Researcher: The target is bacterial phosphoribosylformylglycinamidine synthase subunit PurS: MFTAKVYIQLKSGILDPQGKAVEHALASLGFGQISTARVGKLIELTVDAADQAEAETIVRGACEKLLANPVIEEYRYDIQRAEQEAEA

The starting nanobody, numbered sequentially, is: QVQLQESGGGLVQAGGSLRLSCAASGRTYSILVVGWFRQAPGKEREFVATVRLYDGSTVYADFVKGRFTLSRDNAKNMVYLQMNSLKPEDTAVYYCGANSWTSLREKAEDYSYWGQGTQVTVSS

The two are predicted to dock like this:
């Protein structure tokens, strides 16, 4: 059993309206030192796979078919064996 | 926790060829893009070529003009830069960099892991 943390964000050069709204709100609240904000997603998955390589294939397939729009988004992931791996 | 090591540099005559290697070790599953950069004395690191490991997509700098070819061997965690028709202007320390994002980035600041570099010297 594996845990995957999938990070998804807009590619460089893609307009981020949510980020712009966050920038405006932060300025209104007195955080004028913050000039740039971009909003992304973190999706945590539990993956039933025999080994690391199989888990990567499953996660990448999910990213390409559903979790990210490859035209406007990029992603990265961190995949680790789940903590329940002790003896049982 | 990713280590990168370049090799294959050396002295070569103009018009000659070299093949650089970038070996990755450690938590290599987190590396999705590997790029080559070079730095001549007194200059900033210059983009050469980059590849996305899982699908082989590549981008080359304009000055390459088909002289360099980037390839990979995922089973060995190796990326290669075949450099042909070398010119004295290609003299530099060549670095491989690694990035965890799927985008093919051409800026050195977008790469999180770096090797120590390998010297390429092209004599006239």
């Amino acid at each position: 059993m594996f845990t995957a943390k999938v990070y998804i964000q807009l590619k460089s050069g893609i307009l981020d309206p949510q980020g712009k709204a966050v920038e405006h709100a932060l300025a209104s609240l007195g955080f004028g030192q913050i000039s740039t904000a971009r909003v992304g997603k973190l999706i945590e998955l539990t993956v039933d796979a025999a080994d690391q390589a199989e888990a990567e294939t499953i996660v990448r397939g999910a990213c390409e078919k559903l979790l990210a729009n490859p035209v406007i988004e990029e992603y990265r992931y961190d995949i680790q064996r789940a903590e329940q791996e002790a003896e049982a | 926790q990713v280590q990168l090591q370049e090799s294959g540099g050396g002295l070569v005559q103009a018009g000659g060829s070299l093949r650089l290697s970038c070996a990755a070790s450690g938590r290599t599953y987190s590396i999705l893009v590997v790029g080559w950069f070079r730095q001549a004395p007194g200059k900033e690191r210059e983009f050469v070529a980059t590849v996305r490991l899982y699908d082989g997509s590549t981008v080359y700098a304009d000055f390459v003009k088909g002289r360099f070819t980037l390839s990979r061997d995922n089973a060995k965690n190796m990326v290669y830069l075949q450099m042909n028709s070398l010119k004295p202007e290609d003299t530099a320390v060549y670095y491989c960099g690694a990035n965890s994002w799927t985008s093919l980035r051409e800026k050195a600041e977008d790469y999180s892991y770096w090797g120590q570099g390998t010297q390429v010297t092209v004599s006239s």

Modeller: All structures and binding effects here are predicted rather than measured.

Researcher: The first candidate combines Y54K and T102I. Binder Y54 touches target R60 and hydrogen-bonds to E64, while binder T102 hydrogen-bonds to the backbone of target Y75. What happens?

Modeller: Predicted affinity decreases sharply, and no reliable pose emerges. Lysine may be repelled by R60, and isoleucine lacks threonine's hydroxyl, but their effects cannot be separated.

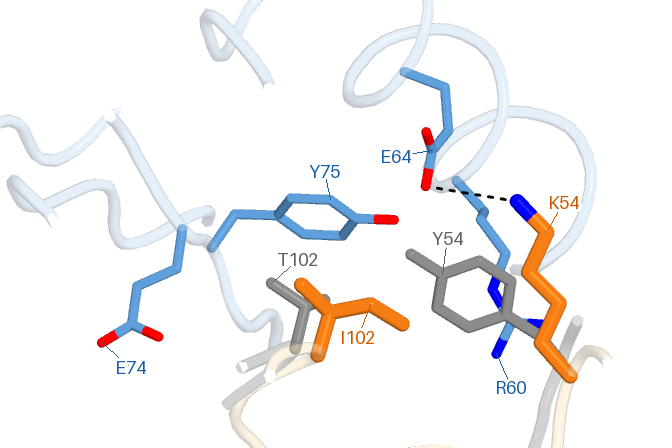
Y54K and T102I near target R60, E64, E74 and Y75, with old side chains gray, new ones orange and target residues blue. The close-ups each come from a single predicted structure, whose polar contacts are dashed; only those that persist from model to model count as bonds in the text.

Researcher: Binder S100 rests against target R76. What about S100V?

Modeller: It scores level with the starting design, which remains the parent. Valine keeps that contact, and binder Y54 gains a hydrogen bond to target Y75, without evident benefit.

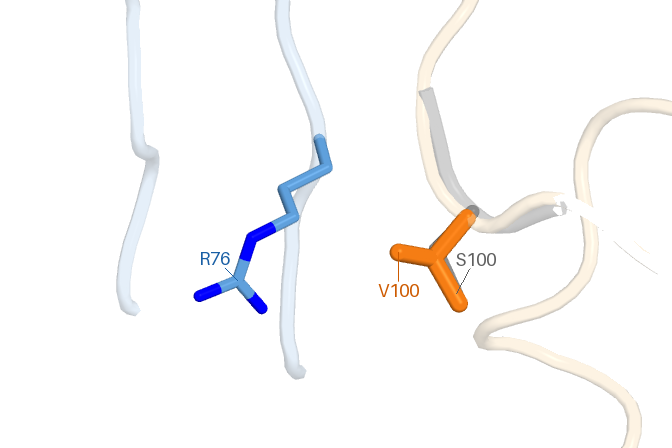
S100V beside target R76.

Researcher: And T102S, where threonine packs against target Y75 and bonds to its backbone?

Modeller: Predicted affinity increases, making this the parent. Serine keeps those interactions, while binder L32 gains contact with target Y75, and binder Y54 with target E64. Dropping the methyl may let the nanobody settle closer.

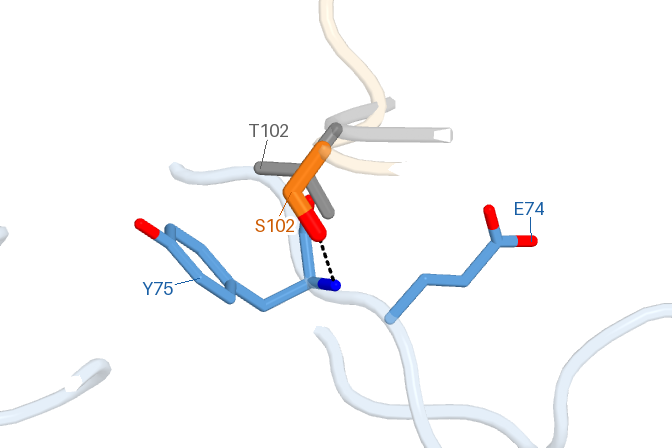
T102S with target E74 and Y75.

Researcher: Next come Y29M and W101F. Binder Y29 touches target Q52 and hydrogen-bonds to D78 and the I79 backbone. Binder W101 spans target Y7, Q9, E74, Y75 and R76.

Modeller: This candidate scores below the parent. Methionine touches only target E56, phenylalanine misses Y7, and binder Y54 stops packing against target E64. Reduced coverage of the target's strands may be responsible.

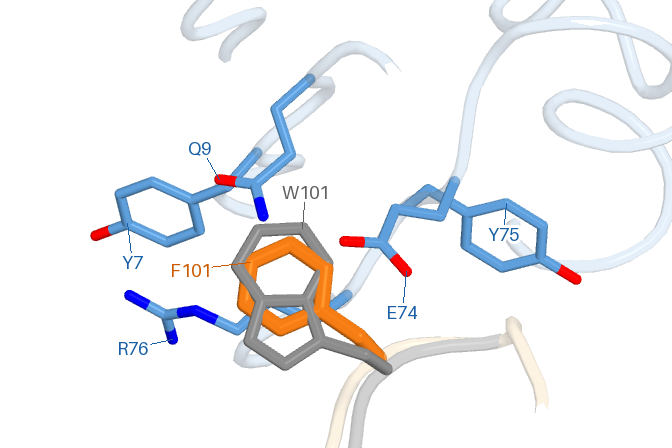
W101F against target Y7, Q9, E74, Y75 and R76.

Researcher: Binder D110 has no lasting target contact. What does D110E do?

Modeller: Predicted affinity is essentially unchanged, probably because glutamate finds no steady partner either. The parent stays.

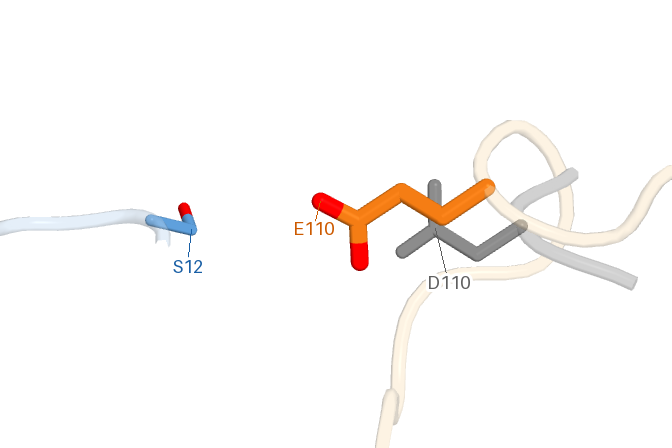
D110E with target S12.

Researcher: What about Y29I alone, replacing the tyrosine that meets target Q52, D78 and I79?

Modeller: It scores about the same and is not kept. Isoleucine touches target Q52 and E56 without either hydrogen bond, suggesting those bonds are dispensable or offset by the new packing.

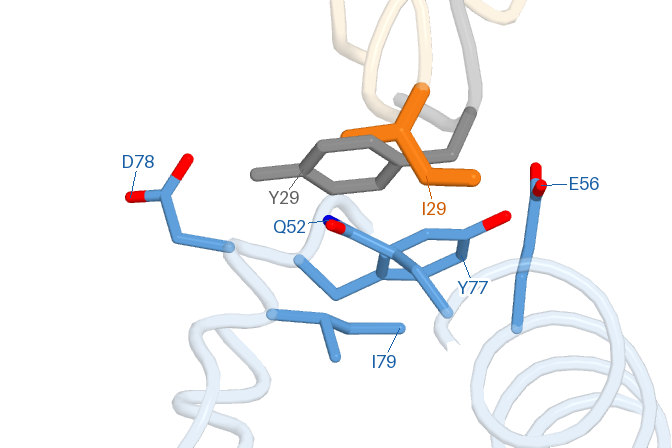
Y29I among target Q52, E56, Y77, D78 and I79.

Researcher: Now Y54S with R105K. The tyrosine contacts target R60 and E64, and the arginine forms a salt bridge with target E74.

Modeller: Predicted affinity holds steady, so the parent stays. Serine retains only R60, and lysine preserves the bridge. Either both swaps matter little here, or their effects cancel.

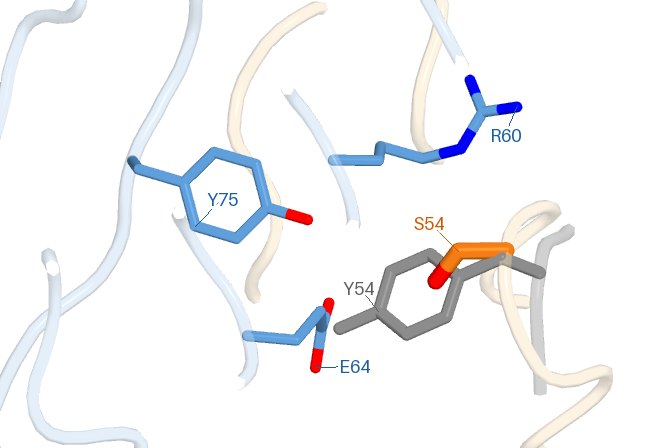
Y54S near target R60, E64 and Y75.

Researcher: How does W101I fare, given tryptophan's reach across target Y7, Q9 and E74 through R76?

Modeller: Predicted affinity is lower, and the pose is uncertain. A short, branched side chain probably cannot cover the strands as the broad, flat indole does.

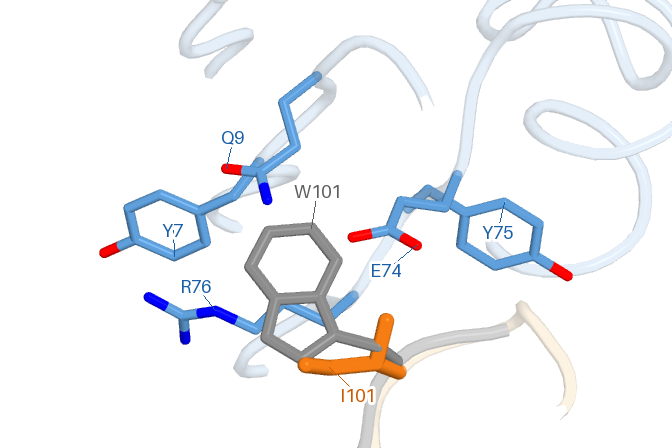
W101I with target Y7, Q9, E74, Y75 and R76.

Researcher: Binder S103 touches target E74 and hydrogen-bonds to it. What about S103I?

Modeller: It scores far below the parent, with no dependable placement on the target. Isoleucine removes the hydroxyl and may crowd the carboxylate with nonpolar bulk.

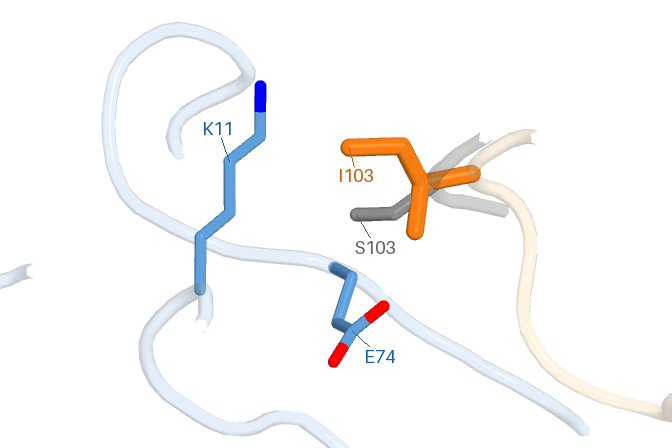
S103I near target K11 and E74.

Researcher: Next are W101E and S102R, changing the tryptophan lying across the target's strands and the serine bonded to target Y75.

Modeller: Predicted affinity is much lower, and the new contacts cannot be assigned with confidence. Glutamate sacrifices aromatic packing and could repel target E74, while arginine may not fit so near the target backbone.

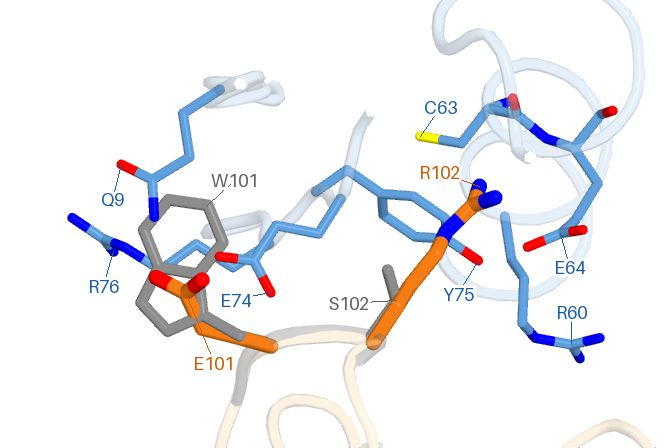
W101E and S102R laid onto the parent's pose, with target Q9, R60, C63, E64, E74, Y75 and R76.

Researcher: What about S30N with R105K? Binder S30 only grazes target Y77, and binder R105 pairs with target E74.

Modeller: This candidate scores above the parent and replaces it. Asparagine packs against Y77 and hydrogen-bonds to target D78, while lysine keeps the salt bridge. The amide's longer reach is a plausible reason, though lysine may contribute too.

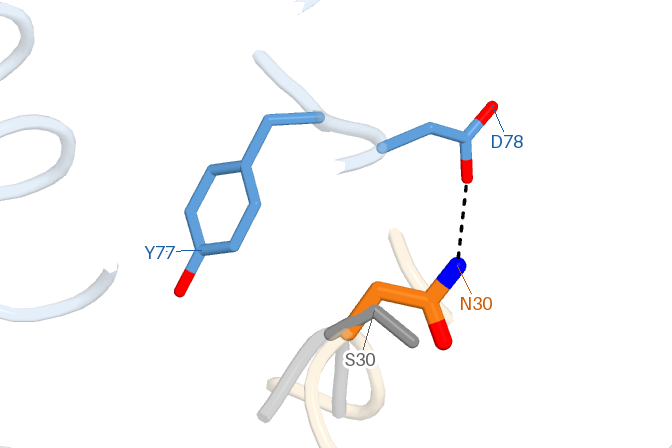
S30N beside target Y77 and D78.

Researcher: Then L32F with K105R, where leucine lies against target Y75 and Y77 and lysine pairs with target E74?

Modeller: Predicted affinity decreases. Both new residues keep the same partners, so the contacts do not explain the result.

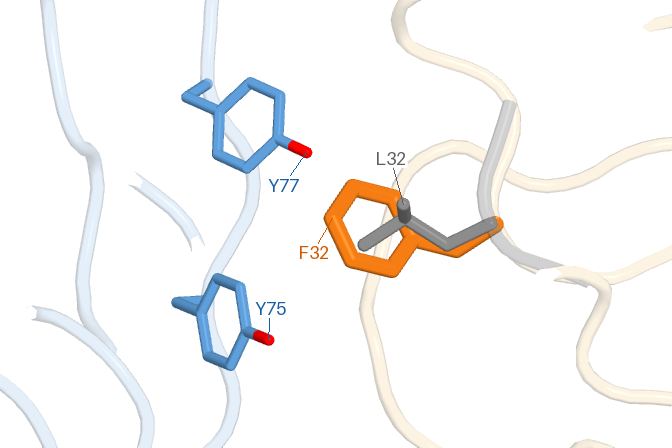
L32F against target Y75 and Y77.

Researcher: Binder S100 still touches target R76. What does S100Q do?

Modeller: Predicted affinity is higher, and the swap carries forward. Glutamine keeps the R76 contact, and binder N30 gains a hydrogen bond to the target Y77 backbone. Valine made no difference in an earlier parent, so glutamine's length or polarity may help seat the loops.

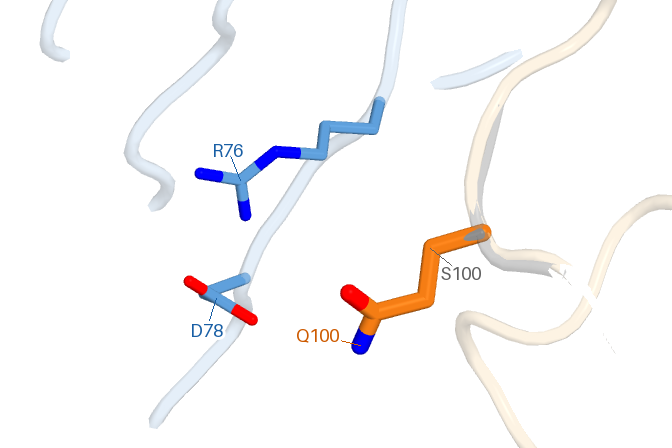
S100Q with target R76 and D78.

Researcher: What about Y54S alone? The tyrosine now packs against target R60 and E64 and hydrogen-bonds to E64 and Y75.

Modeller: It scores below the parent. Serine hardly reaches R60 or E64, and binder N30 loses its bond to the target Y77 backbone. In the earlier neutral pairing, R105K may have masked a cost, or that parent may have depended less on tyrosine.

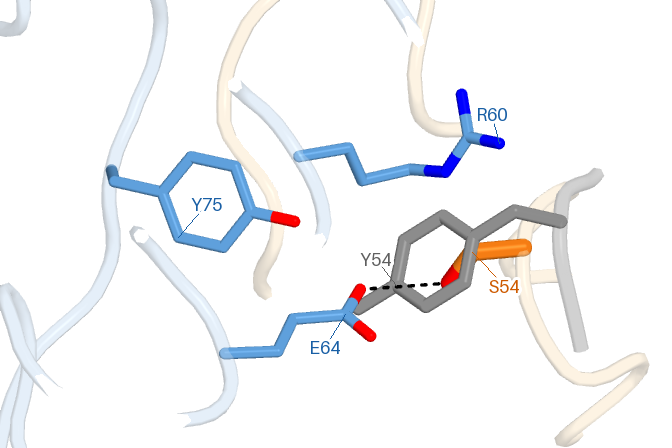
Y54S beside target R60, E64 and Y75.

Researcher: Now Y54H, N99H, E106G and D110E together. The tyrosine engages target R60, E64 and Y75, while the other three have no persistent target contacts.

Modeller: Predicted affinity increases, and all four enter the parent. Binder H54 touches only R60, and the others still lack steady partners, so the contacts leave the gain unexplained. D110E alone was neutral earlier, and no single swap can take the credit.

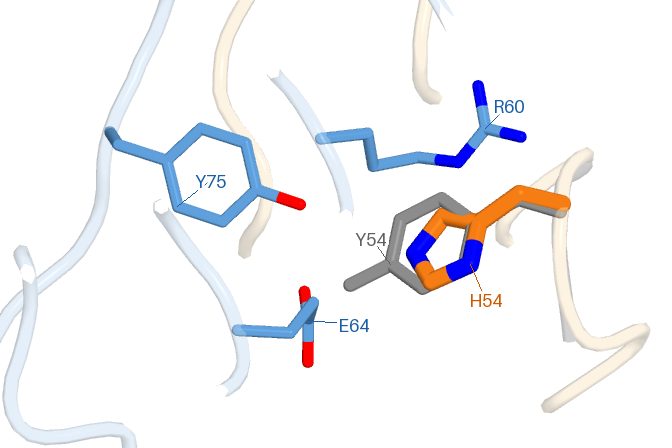
Y54H near target R60, E64 and Y75.

Researcher: And H54S with S102T? Histidine rests against target R60, and serine bonds to the target Y75 backbone.

Modeller: The candidate scores far below the parent. Both positions keep their contacts, but binder Y29 loses packing against target D78, and binder N30 loses its packing and backbone bond with target Y77. A smaller residue at 54 and the restored methyl at 102 may together shift CDR1, the loop carrying Y29 and N30.

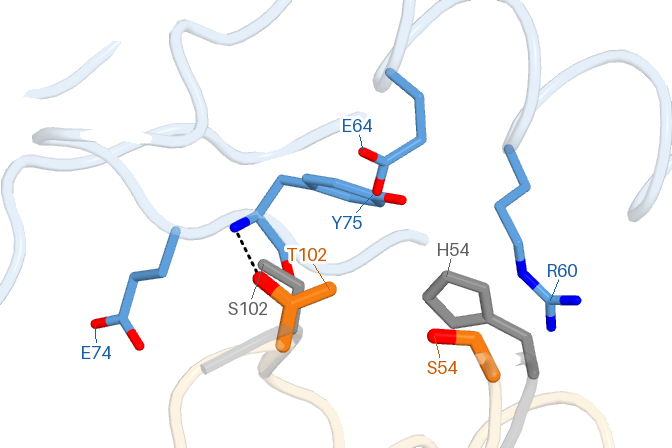
H54S and S102T with target R60, E64, E74 and Y75.

Researcher: Which design is best overall?

Modeller: It carries S30N, Y54H, N99H, S100Q, T102S, R105K, E106G and D110E, and its predicted affinity is much higher than the starting design's, with a confidently modelled interface: QVQLQESGGGLVQAGGSLRLSCAASGRTYNILVVGWFRQAPGKEREFVATVRLHDGSTVYADFVKGRFTLSRDNAKNMVYLQMNSLKPEDTAVYYCGAHQWSSLKGKAEEYSYWGQGTQVTVSS

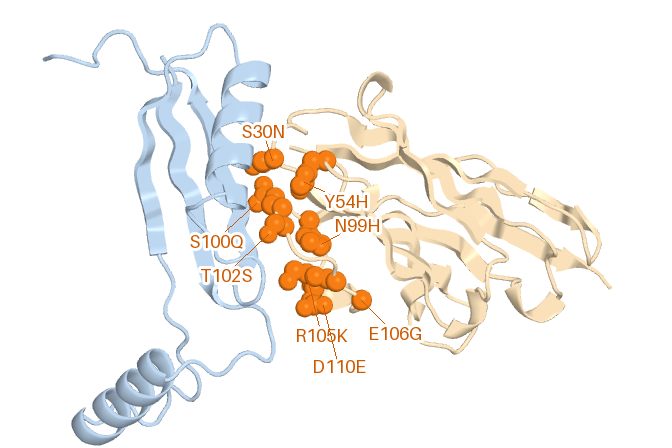
The final complex, with the target pale blue, the binder pale orange and side chains that differ from the start as orange spheres.

Researcher: What does this target want from a binder?

Modeller: The predictions favor a close fit along the target strand from E74 to I79. In the binder's CDR3 loop, that means broad, aromatic W101 across the strands, small S102 against the target Y75 backbone, and Q100 against target R76. Target E74 is met by a hydroxyl at binder 103 and a positive charge at 105.

In CDR1, they favor polar N30 reaching target Y77 and D78, with hydrophobic L32 against target Y75 and Y77, though neither position is varied alone. Binder position 29 accepts tyrosine or isoleucine, and a tyrosine or histidine ring at 54 suits target R60.

The predictions argue against isoleucine at binder 101 or 103, threonine at 102 and, in the later parents, serine at 54. Bulky residues at 102 and the swaps Y54K, W101E, W101F and L32F also look risky, though that evidence comes only from paired changes.